A loop tyrosine was the most distinctive residue of the site on the target, an iron chaperone from Micrococcales. All three helices of the starting design, a 64-residue minibinder, touched it, while acidic binder side chains met lysines and an arginine elsewhere on the site. All structures and binding outcomes described here were predicted, not measured.

Target sequence: MAEFTDYIAGLGEPEKSAVERIHQRALSRLEGVEEGLGYGMPALTYHGKTLLSVQVAKSHIAYYPFSGAVVGALEGDLANFDHSKGTIRFSVDHPLPDDLVDRLIDLRRAEIDLKPGK

Starting binder sequence: EEEEEDEYDEAFDMLFDVLEERGKDNKEDKVLDYLEEMIDENGKLDPKEFRKLAREALYKILFA

This is the structural model for those sequences.
């Protein structure tokens, strides 16, 4: 199924392009990225685990890294963004830099690769 | 009200905060896996229900 692509298709600009950018970064950095549902949200998955989700809210766009350790490793880079260990908030006017998006993706992928079993 | 997206934010904030406060960051994957198993595969979940399920997953993994 194409749950994340379908979610993007239903968004209006400029938020649509902002979310699509993150999708393309994941595809360019990883093989084996699939689409599905993560915790009921349209999400990208990798090896059956939730890699990331992005949701457009009324006042922000939320990036869900699904890993407190990934957020912890990037606290310095996230200093200019409203965030917690579970949620990173940004906007079209204050986007996540490409380098930061790449690091979020790479760290979560590496975390998934290192997990024994599933 | 615009609680839907905020409920996801708040639920994840609560989930990860509890894990950190309890020194149980090593249980994060089990909690998240259990939570995902609890979620309806239909892909439509009331955000308020999500927060309840996140709390239940924490209880099950950390305290049961």
């Amino acid at each position: 199924m194409a749950e994340f692509t379908d979610y993007i298709a239903g968004l209006g600009e400029p938020e649509k392009s902002a979310v699509e950018r993150i999708h393309q970064r994941a595809l360019s950095r990883l093989e084996g990225v699939e689409e599905g549902l993560g915790y009921g949200m349209p999400a990208l998955t990798y090896h059956g685990k939730t890699l990331l989700s992005v949701q457009v809210a009324k006042s922000h766009i939320a990036y869900y890294p699904f890993s407190g350790a990934v957020v912890g490793a990037l606290e310095g880079d996230l200093a200019n963004f409203d965030h917690s260990k579970g949620t990173i908030r940004f906007s079209v006017d204050h986007p996540l830099p490409d380098d930061l998006v790449d690091r979020l993706i790479d760290l979560r992928r590496a975390e998934i690769d290192l997990k024994p079993g599933k | 009200e615009e609680e839907e997206e905020d409920e996801y934010d708040e639920a994840f904030d609560m989930l990860f905060d509890v894990l950190e406060e309890r020194g149980k960051d090593n249980k994060e994957d089990k909690v998240l896996d259990y939570l995902e198993e609890m979620i309806d595969e239909n892909g439509k979940l009331d955000p308020k229900e999500f927060r309840k399920l996140a709390r239940e997953a924490l209880y099950k993994i950390l305290f049961a």

## Mutant 1

Once F16L+E28V+L32Y was introduced, the binder was predicted to bind more loosely. In the parent sequence, F16 lay against target F66–G68, E28 hydrogen-bonded to the target G68 backbone, and L32 touched target Y39. The mutant could not be placed reliably, and no single change could be blamed.

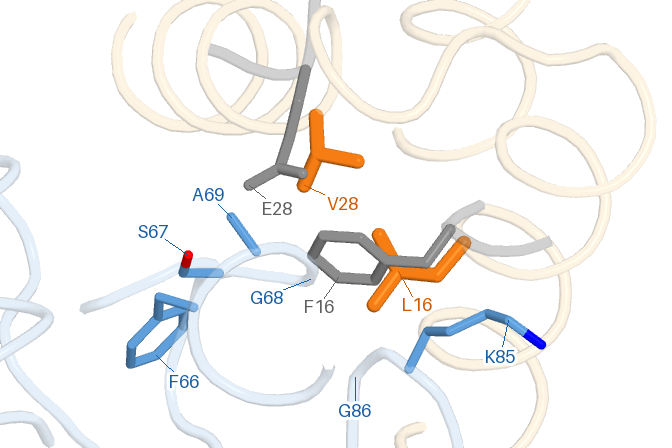
F16L and E28V near target F66, S67, G68 and K85, with old side chains gray, new ones orange and target residues blue. Each close-up shows one of several predicted models, with close polar atoms joined by dashes; some don't hold up in repeat predictions, and the text doesn't count them.

## Mutant 2

In the presence of E2R+Y8S+E28Q, predicted binding appeared diminished. Binder E2 had formed a salt bridge with target K58, and binder Y8 had rested on target M41. No dependable pose emerged, but charge reversal and the missing ring were both plausible costs.

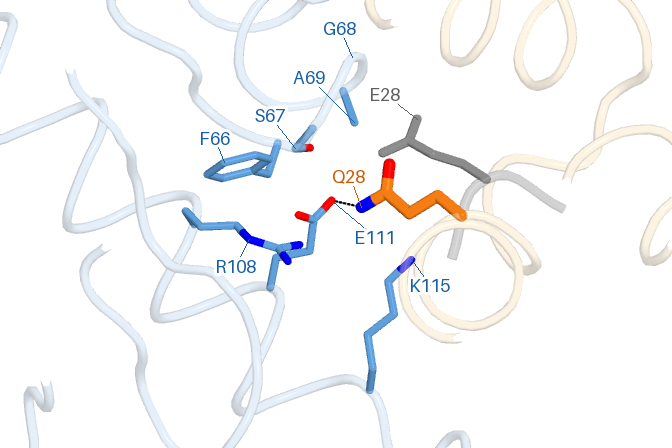
E28Q near target S67, G68, R108 and E111.

## Mutant 3

Engineered into the parent sequence, E2S+E20A+G43E roughly preserved modelled binding and was not retained. Salt bridges from binder E2 and E20 to target K58 and K85 disappeared, while binder E43 grazed target L37 and G40, and binder K44 reached L37. Either the bridges mattered little or the loop contacts compensated.

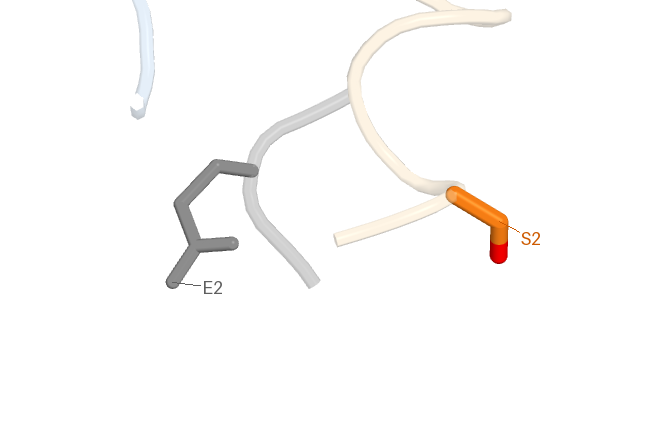
E2S, with the old binder laid onto the new pose and no target residue close enough to draw.

## Mutant 4

The L32M+E37R changes enhanced predicted affinity and were carried forward. Binder L32 had touched only target Y39, whereas M32 added a backbone hydrogen bond there and reached target F66. Flexible methionine may have fitted these rings better, although R37, which made no lasting contact, was not tested separately.

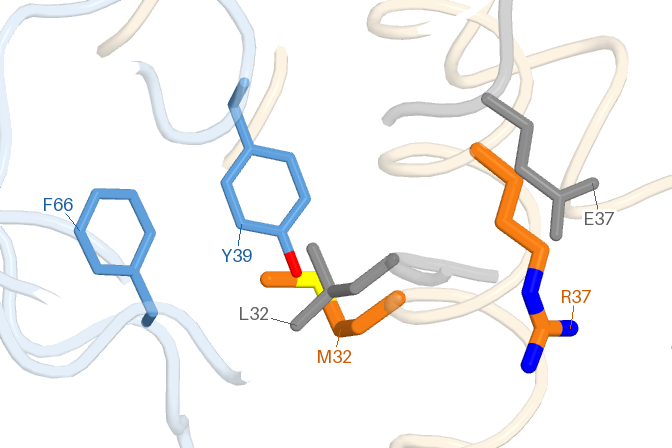
L32M and E37R, with target Y39 and F66.

## Mutant 5

With E5N+E36M in place, the binder was expected to bind far more loosely. In the parent sequence, E5 hydrogen-bonded to target H60 and Y64, and E36 to target T50. Shorter asparagine and nonpolar methionine may have disrupted these bonds, but there was no reliable pose to inspect.

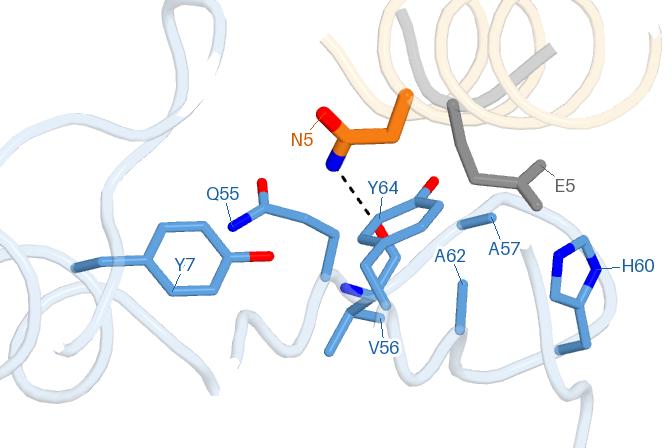
E5N near target A57, H60, A62 and Y64.

## Mutant 6

With F16K+E36R present, computed binding appeared greatly diminished. Binder F16 had covered target S67, G68, K85 and G86, while binder E36 had met target Y39 and T50. The complex was left uncertain; losing the ring and bringing positive charge to a lysine-rich site were both possible causes.

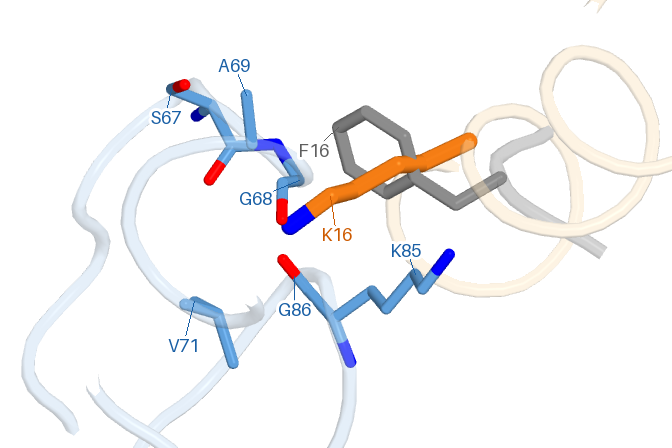
F16K laid onto the earlier design's pose, near target S67, G68, K85 and G86.

## Mutant 7

Built into the parent sequence, E2D+F12W+D29E tightened predicted binding and was kept. Binder W12 retained the contacts of F12 with target Y39, Y64 and F66, and traded G86 for M41. Binder E29 still paired with target K115, D2 made no lasting contact, and binder D13 regained a salt bridge to target R89. The larger ring apparently suited this aromatic cluster, though its contribution was not isolated.

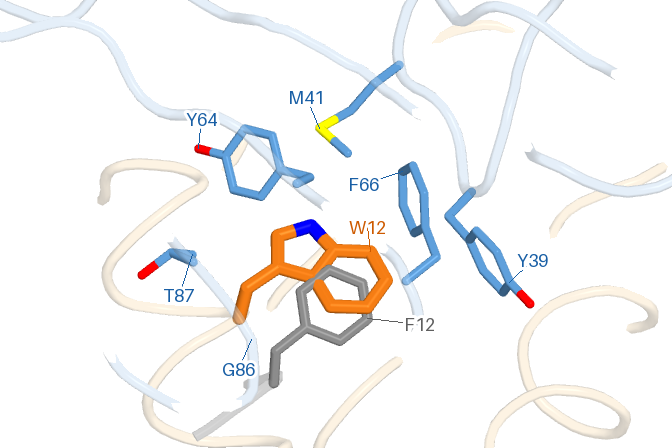
F12W among target Y39, M41, Y64 and F66.

## Mutant 8

The W12S+E36Q+I39V changes sharply reduced predicted affinity. All three replaced residues had touched target Y39, and the mutant found no convincing placement. Small, polar serine probably could not fill the space that tryptophan had occupied among the target's rings.

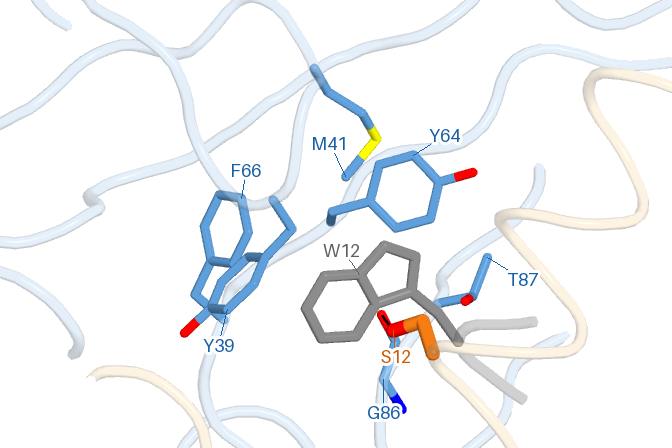
W12S among target Y39, M41, Y64 and F66.

## Mutant 9

Once it carried E1S+E36Q, the binder was predicted to bind far more loosely. Binder position 1 remained free, while Q36 kept its contact with target Y39 and added a hydrogen bond to that residue's backbone. Binder D9 lost contacts with target Y64 and R89, and binder M32 left target F66, but these shifts did not clearly explain so large a decline.

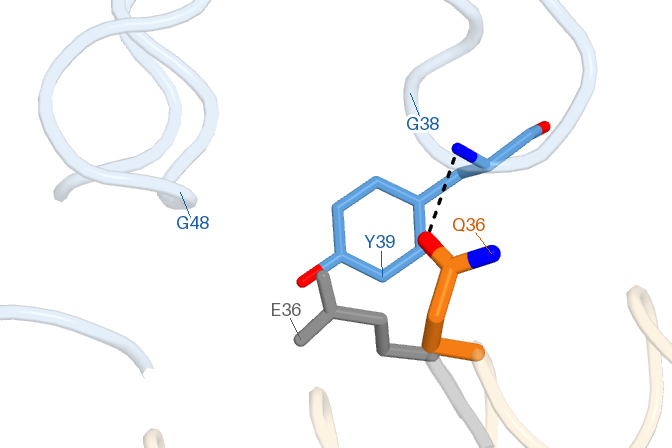
E36Q beside target G38, Y39 and G48.

## Mutant 10

In the presence of K30D+E36Q+I39V, modelled binding appeared enhanced, and this mutant became the parent sequence. Binder Q36 and V39 stayed against target Y39, D30 had no stable partner, and binder E29 gained a salt bridge to target K49. Removing a lysine may have helped near this basic surface. Because mutants 8 and 9 also carried E36Q, its outcome evidently depended on the accompanying changes.

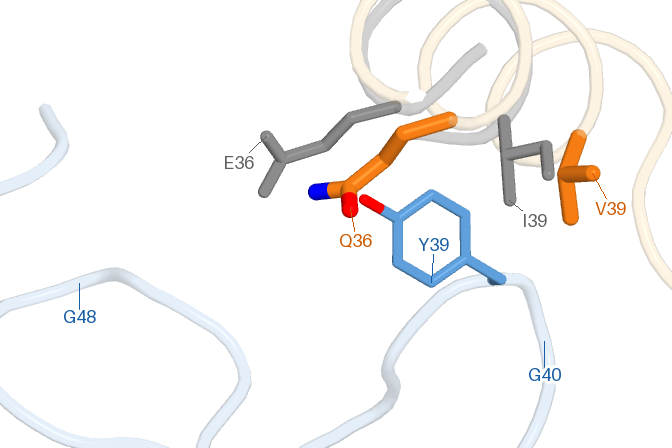
E36Q and I39V beside target Y39, G40 and G48.

## Mutant 11

Introduced into the parent sequence, E1S+D9T+W12F+R22L tightened computed binding and was retained. Binder D9 had engaged target H60, Y64, T87 and R89; the smaller T9 met only T87, with a hydrogen bond, while binder E5 took over the salt bridge to R89. The restored F12 still touched target Y39 and F66, and binder S1 and L22 stayed outside the interface. No change could be credited alone.

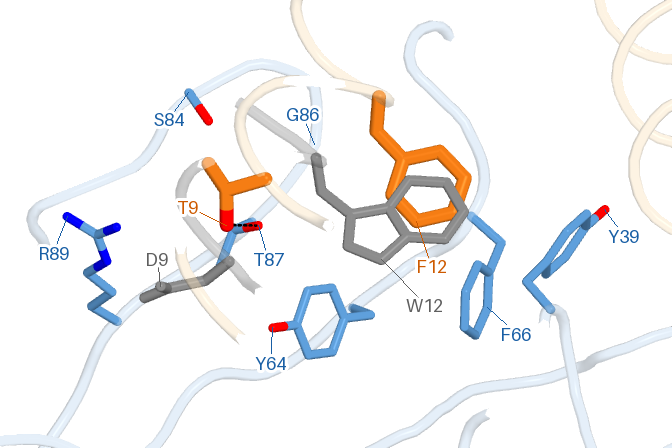
W12F and D9T near target Y39, Y64, F66, T87 and R89.

## Mutant 12

The F16H+Q36D changes reduced expected affinity. Binder H16 kept target K85 but lost S67, G68 and G86, suggesting that a smaller, polar ring covered this patch poorly. Binder D36 still hydrogen-bonded to the target Y39 backbone but, being shorter than glutamine, apparently could not reach target G38 or T50.

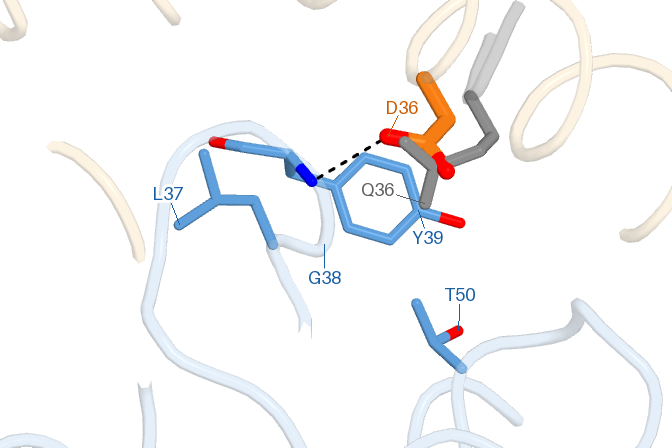
Q36D beside target L37, G38, Y39 and T50.

## Mutant 13

With E5R+Q36M installed, the binder was predicted to hold the target far more loosely. No trustworthy pose resulted. Arginine would be expected to repel target R89, the partner of binder E5, and methionine lacked the amide suited to hydrogen bonding with target Y39 and T50.

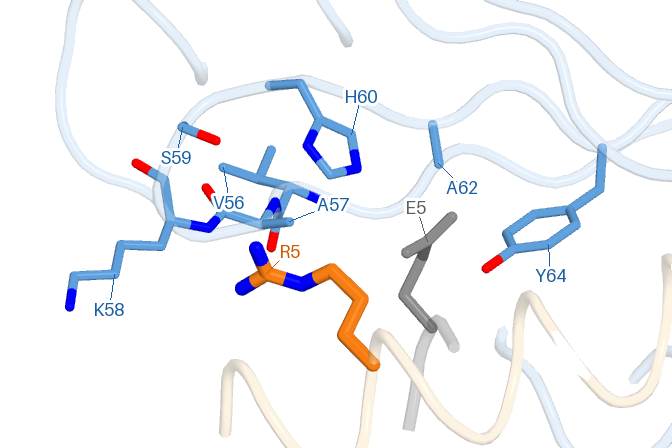
E5R laid onto the earlier design's pose, near target K58, H60, A62 and Y64.

## Mutant 14

With E7M+D17N present, predicted binding appeared enhanced, and both changes were kept. Binder N17 leaned against target K85, where D17 had formed a salt bridge, and position 7 remained off the interface. Binder E5 and Y8 settled against target H60 and Y39, respectively, but other contacts were lost, leaving the gain without a clear explanation.

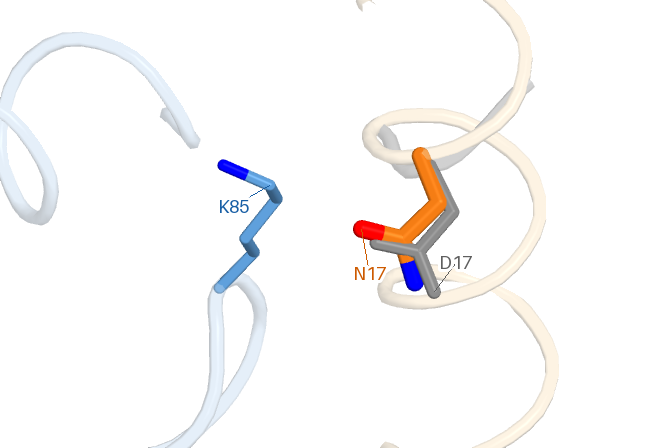
D17N beside target K85.

## Mutant 15

Engineered into the parent sequence, D2E+Y8R+Q36E greatly loosened modelled binding. Binder Y8 had sat among target Y39, M41 and Y64, while binder D2 and Q36 had hydrogen-bonded to the target backbone at K58 and Y39. Placing a charge among nonpolar groups was a plausible cost, although the mutant's pose was too uncertain to confirm it.

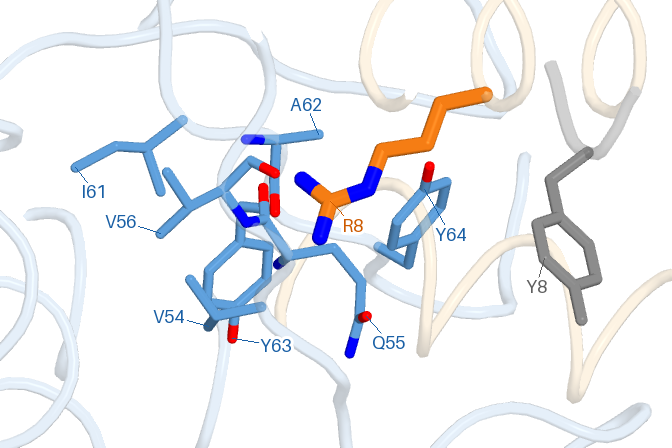
Y8R laid onto the earlier design's pose, near target V56, A62 and Y64.

## Mutant 16

The E28Y+M32E+D33F changes strongly reduced computed affinity. Binder Y28 lost the hydrogen bonds to target S67 and G68, and E32 abandoned target Y39 and F66 for a salt bridge with R108. Binder F33 exchanged a salt bridge to target K49 for contact with the target's terminal G117 and K118. The new contacts apparently could not replace the old.

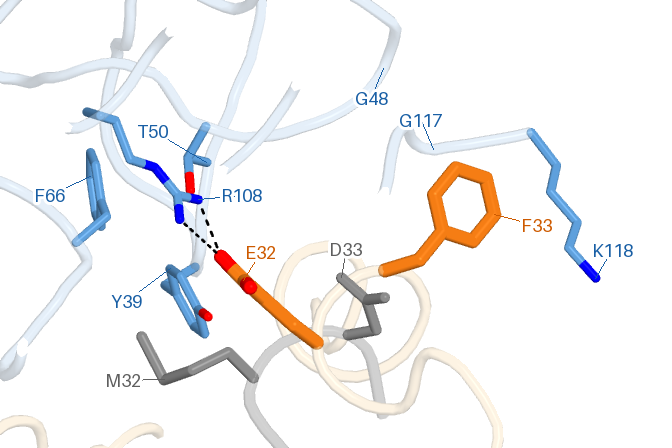
M32E and D33F near target Y39, F66, R108, G117 and K118.

## Mutant 17

Once F16K+M32F was introduced, the binder was expected to bind far more loosely. No reliable complex was obtained. As in mutant 6, lysine replaced the ring over target G68 and G86, while rigid phenylalanine may have fitted target Y39 and F66 less readily than methionine.

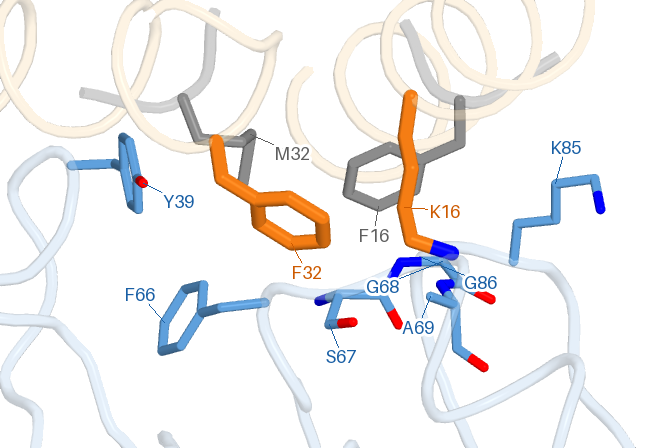
F16K and M32F laid onto the earlier design's pose, near target Y39, F66, G68 and K85.

## What the predictions favored

Mutant 14 was the best design overall and was predicted to bind far better than the start. It carried E1S+E2D+E7M+D9T+D17N+R22L+D29E+K30D+L32M+E36Q+E37R+I39V.

Final binder sequence: SDEEEDMYTEAFDMLFNVLEELGKDNKEEDVMDYLQRMVDENGKLDPKEFRKLAREALYKILFA

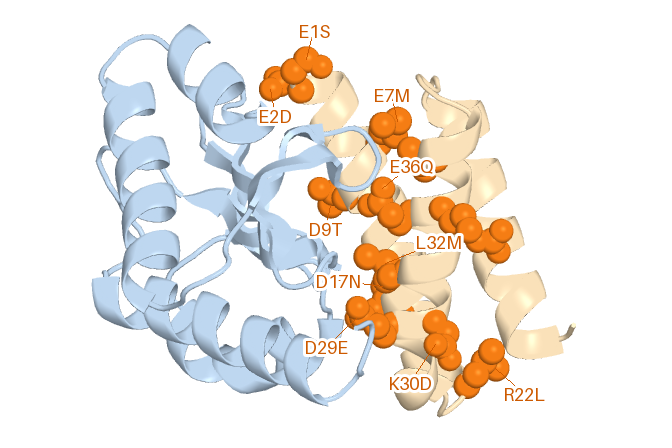
The final complex, with the target pale blue, the binder pale orange and side chains that differ from the start as orange spheres.

The predictions favored a largely nonpolar enclosure for target Y39, formed by binder Y8, F12, M32, L35, Q36, V39 and F50. The better binders had tyrosine at position 8, phenylalanine or tryptophan at 12 and methionine at 32, with F16 covering the target's glycine-containing patch. At the rim, acidic binder residues at 5, 29, 30 and 33 met target R89, K49, R108 and K115, while binder T9 and E28 supplied hydrogen bonds. Binder position 36 accepted glutamine or glutamate, depending on context.

The predictions disfavored mutants that removed the ring at binder position 8, 12 or 16, placed positive charge at 5, 8, 16 or 36, or put a charged or aromatic residue at 32. Because every mutant combined several changes, these preferences remained inferences.